Side-chain replacements in a minibinder against a Gordonia HTH-type transcriptional regulator

The surface covered by this 83-residue minibinder, on an HTH-type transcriptional regulator from Gordonia, is mostly helical and mixes hydrophobic side chains with polar and charged ones. All structures and effects on binding described here come from a predictive model, and none from laboratory measurement.

Target sequence: MPLDPAAPPDSERLAPVHRLLVLAEQYPEVYRILVGRSTGGMVLRSTRDLVERLLTEQMAGRLEVAEQDFAATIAFLSWGVVGMQAAIADSGGALTARRAYDIVAGLLAPAEP

Starting binder sequence: SEEEEEEEEERLIAAMQEDKELQKLHLKLNELAHAGDSPENKKKIRETVEEIKKKWREILERMRKGGEISAEDAEIFERRIGD

Predicted structure:
Amino acid sequence: MPLDPAAPPDSERLAPVHRLLVLAEQYPEVYRILVGRSTGGMVLRSTRDLVERLLTEQMAGRLEVAEQDFAATIAFLSWGVVGMQAAIADSGGALTARRAYDIVAGLLAPAEP
Amino acid sequence: SEEEEEEEEERLIAAMQEDKELQKLHLKLNELAHAGDSPENKKKIRETVEEIKKKWREILERMRKGGEISAEDAEIFERRIGD
Repeated sequence: MPLDPAAPPDSERLAPVHRLLVLAEQYPEVYRILVGRSTGGMVLRSTRDLVERLLTEQMAGRLEVAEQDFAATIAFLSWGVVGMQAAIADSGGALTARRAYDIVAGLLAPAEP
Repeated sequence: SEEEEEEEEERLIAAMQEDKELQKLHLKLNELAHAGDSPENKKKIRETVEEIKKKWREILERMRKGGEISAEDAEIFERRIGD
């Protein structure tokens, strides 16, 4: 499926996402506790809320979305990042932060002409 | 049993996440991740992780001594925390 060819390169715009994924790769024992499958819903939401706050601050001006859509986009991305952190932490090294980042960037990339 | 271990782990995780010092350390860790890749910043991240682990071990030992976590299960959780 083609993506919008006018969209800018996504790697620099998503650098804050990559930094958060690197933490899960480098410290999987910490992130299993923060975002693990057995973690209670209140705890998981608290972690997600922190990610959402940081991304709100760090992604301003980096996304090609209508201003009115920015908050919803960050809310969606924050859940995606937390989910990817869990996948990285549970992978035993099989899922790197770089590969996880490339998946996220690919899903957010505009259509190619 | 596996069910009792899971309940103990949930209580341990809840205690860790309610701890105010750990909340500050989690915030600090995430803020350091966005500060850059300097050798000084990488050292601060490692030190912050070490502080987090030390506090986790303290909480775990308190719960073991208080009977909230069995000695056998405490050893399992200690290995999960790591060095």

Each mutant is made from and compared with the template, the best design up to that point. Replacements are always in the binder, and target residues are identified as such.

1. E changes to N at position 31, and A to N at position 33, both in helix 2. E31 has no steady contact, while A33 rests on target L23. The mutant ranks lower and is not placed on the target with confidence. A polar amide may suit the leucine poorly, though the two replacements are not separated here.

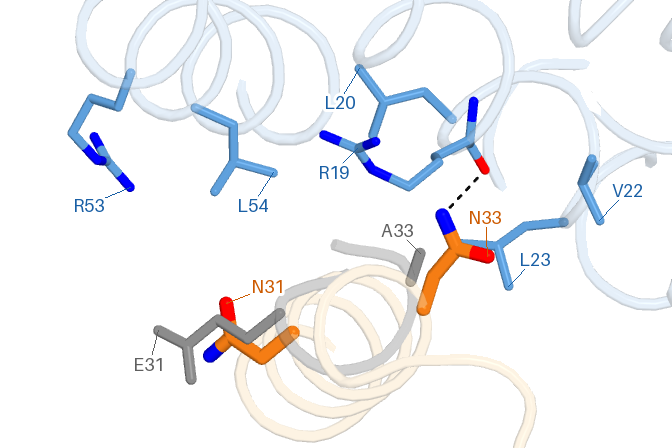
A to N at position 33 and E to N at position 31 near target L20, L23 and L54, with old side chains gray, new ones orange and target residues blue. In every panel, a dashed line is a polar contact in that particular model; the text goes by what most predictions agree on, which may be fewer bonds.

2. The replacement is I to F at position 45, where helix 3 lies against target Y27. By the score, the mutant is inferior. No reliable pose emerges, so it is only an inference that the ring is too bulky for this spot.

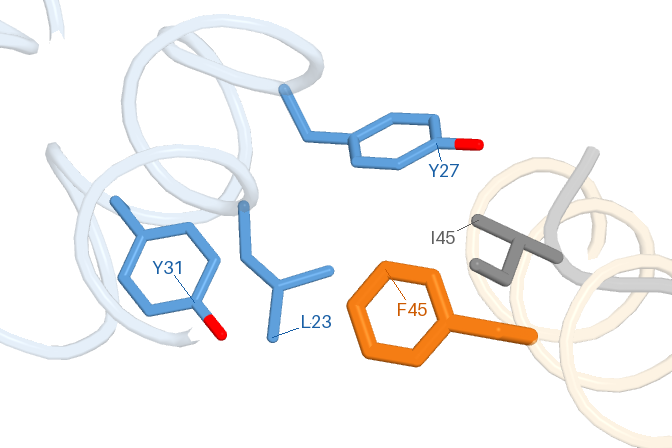
I to F at position 45, with target L23, Y27 and Y31.

3. This mutant combines L to N at position 29 with W to V at position 56. L29 grazes target L23 and Y31, and W56 spans target E29, V30 and I33. Binding is less likely, by the model, and the pose is uncertain. Both replacements remove hydrophobic surface, so either could be responsible.

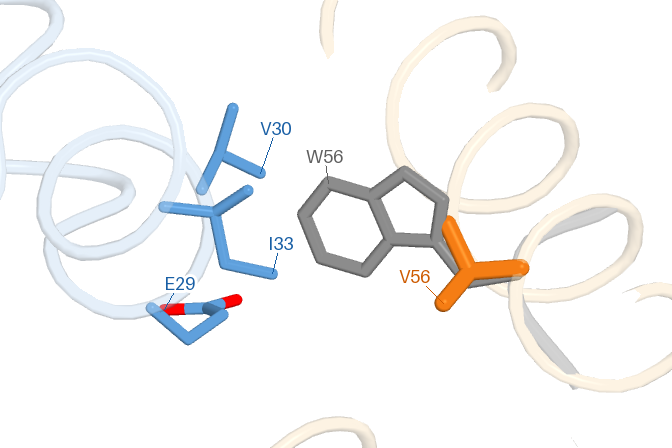
W to V at position 56, with the mutant laid onto the earlier pose beside target E29, V30 and I33.

4. Q changes to E at position 17, a helix 1 site resting on target V43. The mutant ranks far higher and becomes the template. E17 lies against target I33 and G41. Farther away, binder N30 gains contact with target L20 and a hydrogen bond to target Q85, and binder D37 meets target R19. The benefit may come from better seating of the whole binder, as the contacts show no specific role for the charge.

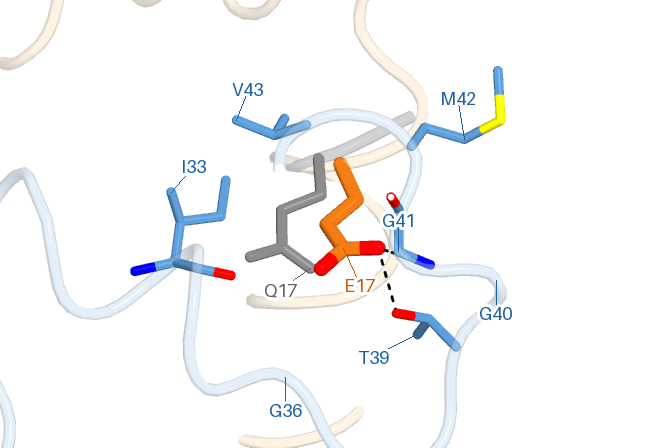
Q to E at position 17, with the old binder laid onto the new pose near target I33, G41 and V43.

5. The replacement is H to F at position 34. H34 contacts target P16 and L54, and its backbone hydrogen-bonds to target R19. The mutant is superior by the score, and F34 is carried forward. It retains those contacts and adds target L20, L55 and Q58. A nonpolar ring probably fills this leucine-rich patch better than histidine does.

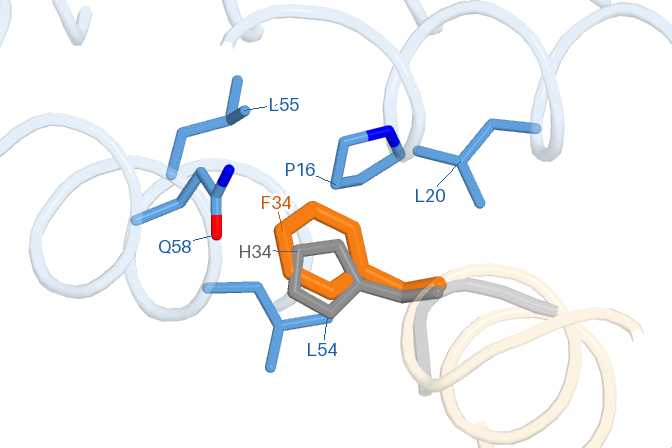
H to F at position 34, with target P16, L20, L54, L55 and Q58.

6. E changes to Y at position 17, and I to F at position 52. In the current template, E17 hydrogen-bonds to target T39 and the M42 backbone and touches target G41 and V43; I52 rests on target V30. The mutant ranks lower. Y17 meets target L34 and V43 without those hydrogen bonds, and F52 meets target V30 and L34. The pose shifts and binder N30 loses its bond to target Y31, suggesting that one or both rings displace the binder.

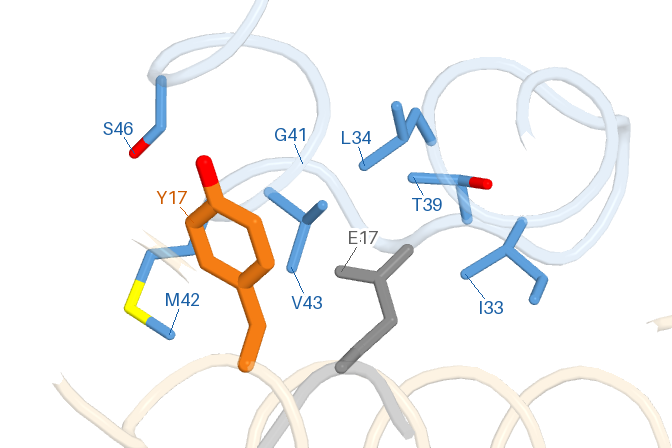
E to Y at position 17, with target L34, T39, M42 and V43.

7. The replacement is E to K at position 31, which now leans on target L50. The model finds this mutant less likely to bind. K31 only brushes that leucine, and binder E17 loses its bond to target T39. A positive charge may be unwelcome near target R53.

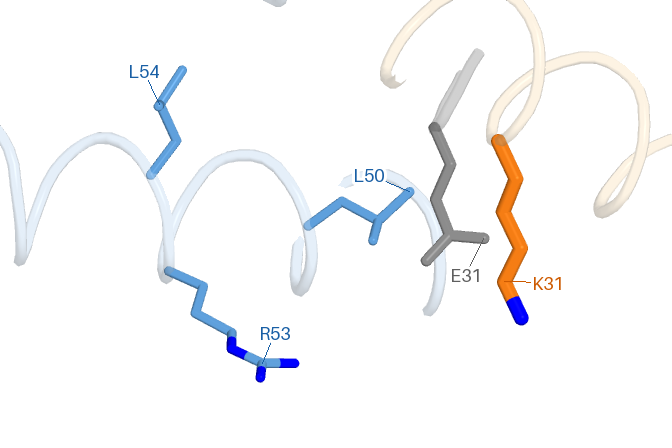
E to K at position 31, with target L50, R53 and L54.

8. A changes to L at position 14, which lightly touches target S38 and T39. The result is inferior by the score. L14 finds no steady partner, and although some contacts appear elsewhere, binder L27 loses target L50 and binder N30 its bond to target Q85. The local contacts do not explain these distant changes.

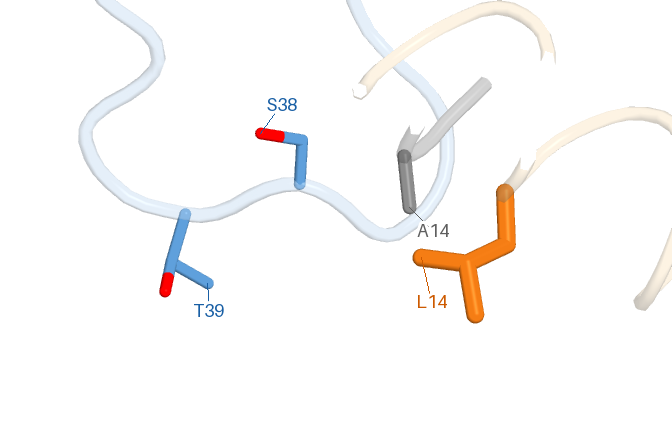
A to L at position 14, with target S38 and T39.

9. This mutant pairs A to L at position 33 with R to W at position 46. A33 touches target L23 and bonds through its backbone to target R19; R46 grazes target Y27. It ranks far lower. The pose moves, putting L33 on target Y27, V30 and Y31, and W46 on target Y27, E29 and V30. Binder L27 loses target S46 and L50. Added bulk at either site plausibly pushes helix 2 out of place.

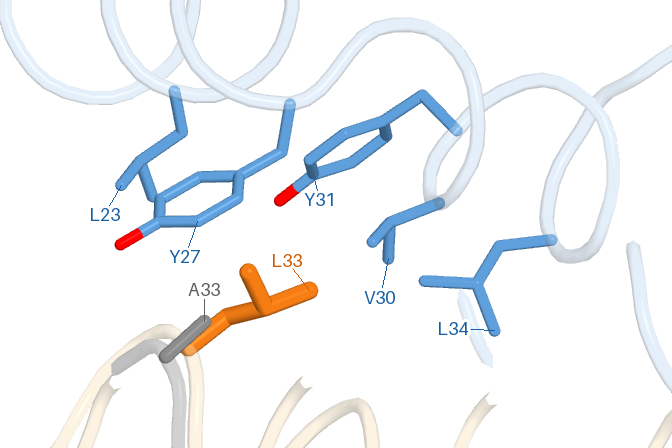
A to L at position 33, with the old binder laid onto the new pose near target L23, Y27, V30 and Y31.

10. N changes to F at position 30, and V to L at position 49. N30 contacts target L20 and Y31 and hydrogen-bonds to target Y31 and Q85, while V49 rests on target Y27. By the model, binding is far less likely, and no dependable pose is found. Phenylalanine cannot make the amide's hydrogen bonds, a plausible cause, although L49 may contribute.

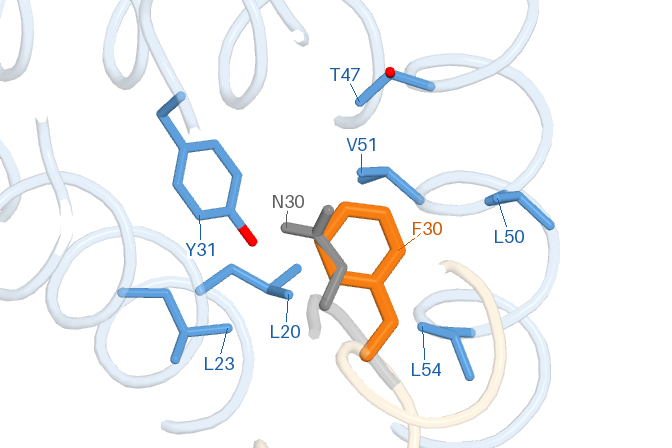
N to F at position 30, with target L20, Y31, T47 and L50.

11. The replacements are E to S at position 10 and L to R at position 27. E10 skims target S38, and L27 lies on target S46 and L50. The template is superior by the score. S10 has no steady contact, while R27 keeps target L50 but brings its charge close to target R53. Repulsion is a reasonable, though not isolated, explanation.

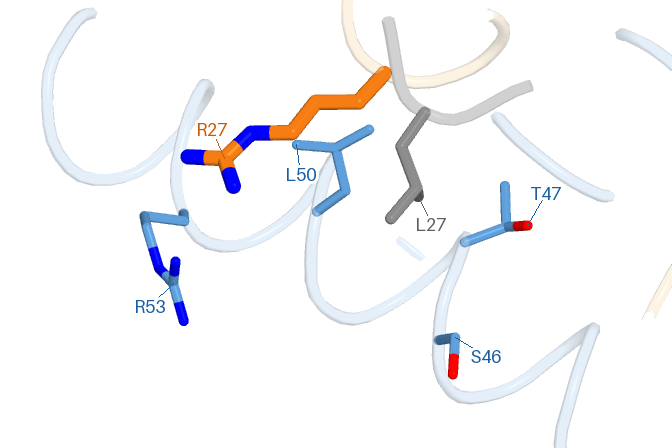
L to R at position 27, with target S46, T47, L50 and R53.

12. E changes to Q at position 17, and I to L at position 52. E17 engages target T39, G41, M42 and V43, and I52 touches target V30. The mutant ranks higher, and both replacements enter the template. Q17 hydrogen-bonds to target S38 and the L34 backbone and rests on target V43; L52 keeps target V30. Neither can be credited alone, but the return of glutamine suggests that position 17 needs no charge once the binder is seated this way.

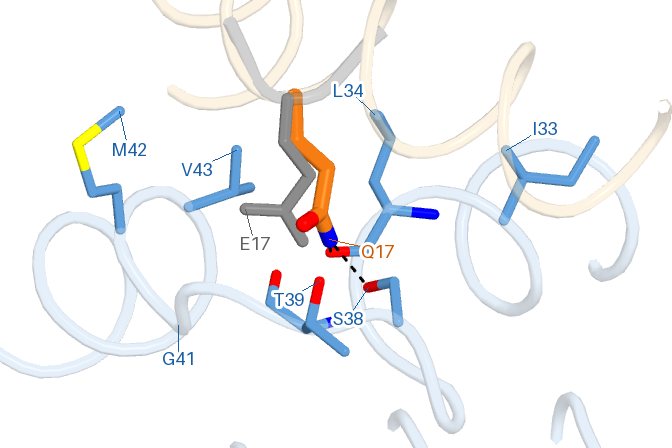
E to Q at position 17, with target L34, S38, T39 and V43.

13. H changes to F at position 26, and A to G at position 33. H26 contacts target Y31 and L34; A33 touches target L23 and bonds through its backbone to target R19. The mutant is more likely to bind, by the model, and becomes the template. F26 adds target V30, V35, V43 and T47 to the histidine's contacts, while G33 keeps only the backbone bond. Fuller hydrophobic packing probably helps, and glycine may allow a closer approach.

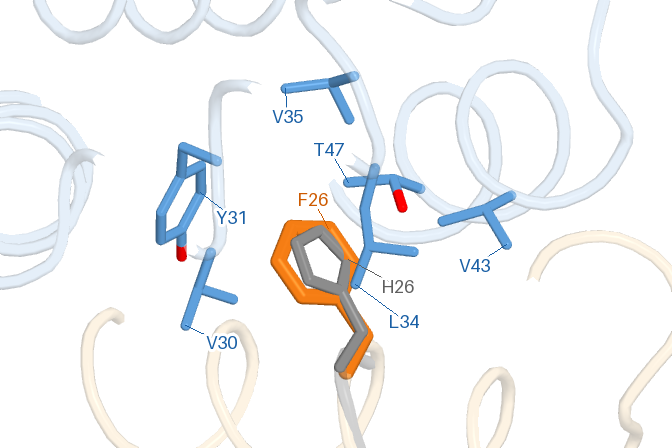
H to F at position 26, with target V30, Y31, L34, V35, V43 and T47.

14. The replacements are Q to K at position 23 and G to D at position 82. Q23 hydrogen-bonds to target S46, and G82, in a loop, has no steady contact. The rank is about the same, so the template stays. K23 lies against target V43 and S46, perhaps offsetting the lost bond, and D82 finds no partner.

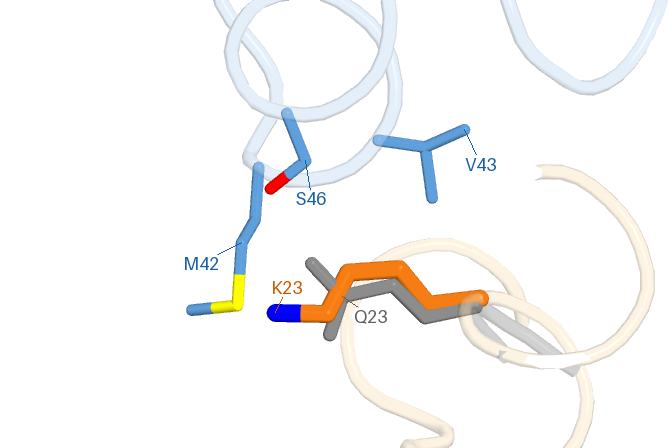
Q to K at position 23, with target M42, V43 and S46.

15. I changes to S at position 13, and D to P at position 37. I13 rests on target I33 and R37, and binder D37 on target R19. The score hardly distinguishes mutant from template, and neither replacement is kept. S13 still touches target I33 and hydrogen-bonds to its backbone and to target S38, whereas P37 only grazes target R19. New polar bonds may compensate for reduced packing.

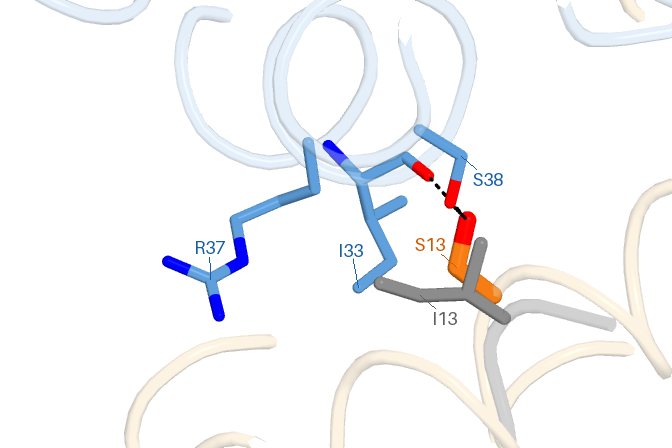
I to S at position 13, with target I33, R37 and S38.

16. This mutant combines L to M at position 29 with E to Q at position 31. L29 contacts target L23 and Y31, and E31 skims target L50 and L54. Binding is about equally likely, by the model, and the template stands. M29 meets target Y27 and Y31, and Q31 leans on target L50. Both broadly preserve side-chain size, which may explain the tolerance.

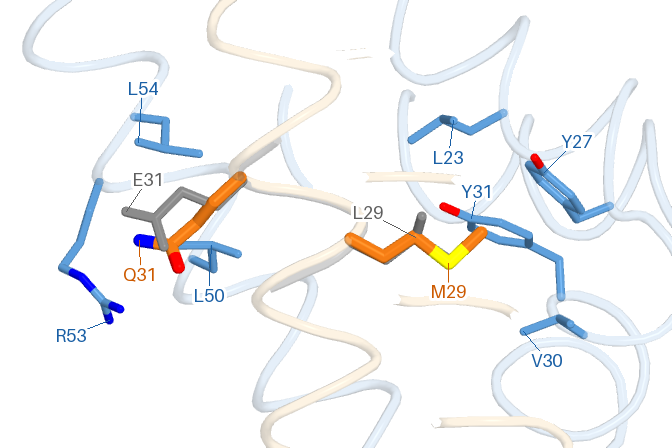
L to M at position 29 and E to Q at position 31, with target L23, Y27, Y31 and L50.

17. E changes to N at position 31, this time alone, at a site brushing target L50 and L54. The mutant ranks level with the template and is not adopted. N31 makes the same faint contacts. This points to N33 as the likelier problem in mutant 1, although the template has since changed.

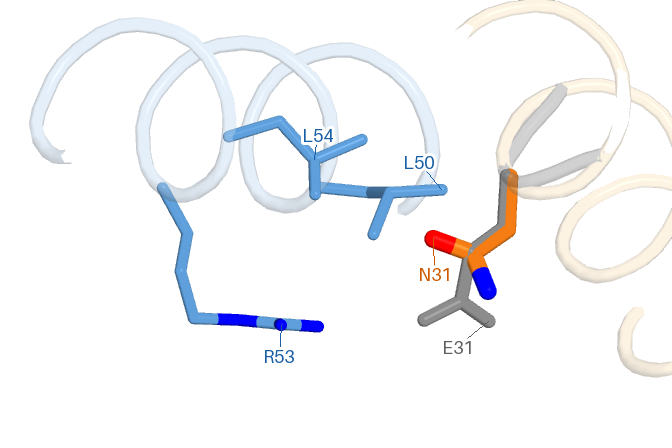
E to N at position 31, with target L50, R53 and L54.

18. The replacements are E to I at position 9 and F to L at position 26. E9 forms a salt bridge with target R37, and F26 spans target V30, Y31, L34, V35, V43 and T47. By the score, the mutant is inferior. I9 scarcely reaches the arginine, and L26 retains only target Y31 and L34. The lost charge pair, the less completely filled pocket, or both could account for this.

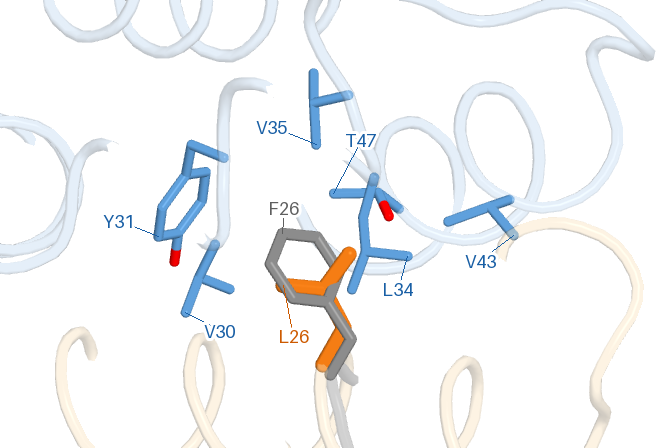
F to L at position 26, with target V30, Y31, L34, V35, V43 and T47.

19. K changes to Y at position 20, and R to D at position 80. K20 has no steady contact, and R80, in helix 4, grazes target E29. The rank is essentially unchanged, and the template is retained. Y20 also lacks a partner and D80 stays in faint contact with target E29, so both sites appear peripheral.

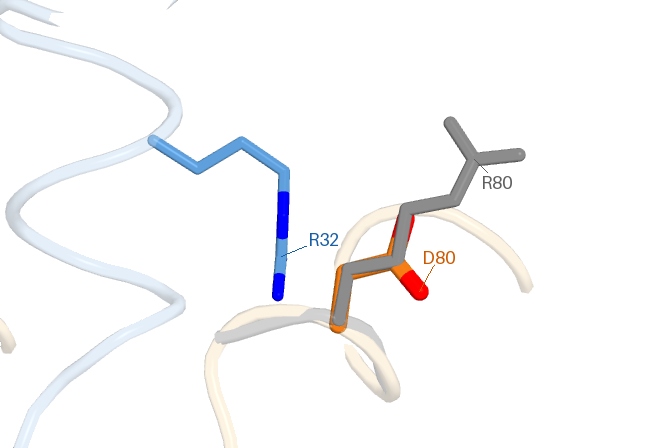
R to D at position 80, with target R32.

The best design overall is mutant 13, which ranks far higher than the start and has a confidently predicted interface. It carries H to F at position 26, A to G at position 33, H to F at position 34 and I to L at position 52; position 17 is again Q.

Final binder sequence: SEEEEEEEEERLIAAMQEDKELQKLFLKLNELGFAGDSPENKKKIRETVEELKKKWREILERMRKGGEISAEDAEIFERRIGD

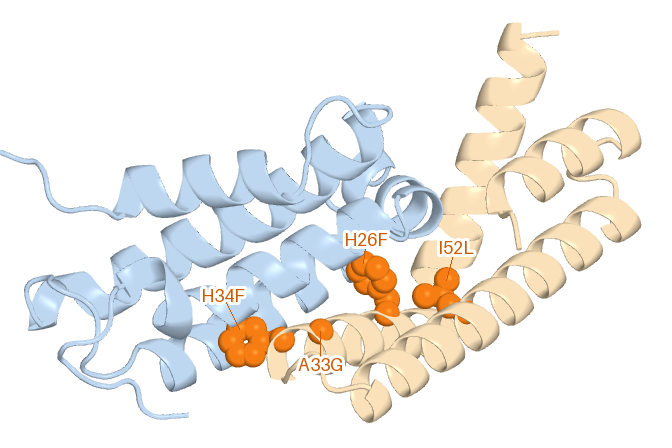
The final complex, with the target pale blue, the binder pale orange and side chains that differ from the start as orange spheres.

The predictions favor a binder whose helix 2 sets two phenylalanines into hydrophobic patches: F26 among target V30, Y31, L34, V35, V43 and T47, and F34 among target P16, L20, L54 and L55. The preference for F34 is shown by a single replacement, whereas that for F26 rests on paired ones. Between them, the favored design has a hydrogen-bonding amide at position 30 for target Y31 and Q85, leucine at 27 against target L50, and a very small residue at 33, whose backbone bonds to target R19.

On the flanks, the model favors polar Q or E at binder position 17, depending on context, and the best design pairs binder E9 with target R37. Helix 3 supplies aliphatic I45 and V49 for target Y27, L52 and W56 for the surface around target V30, and K53 for a salt bridge with target E29. Binder positions 13, 20, 23, 37, 80 and 82 tolerate the replacements tried. The predictions argue against positive charge at binder positions 27 and 31, near target R53, and against added bulk at 14 and 45. Less directly, from paired replacements, they also disfavor larger side chains at 30 and 33.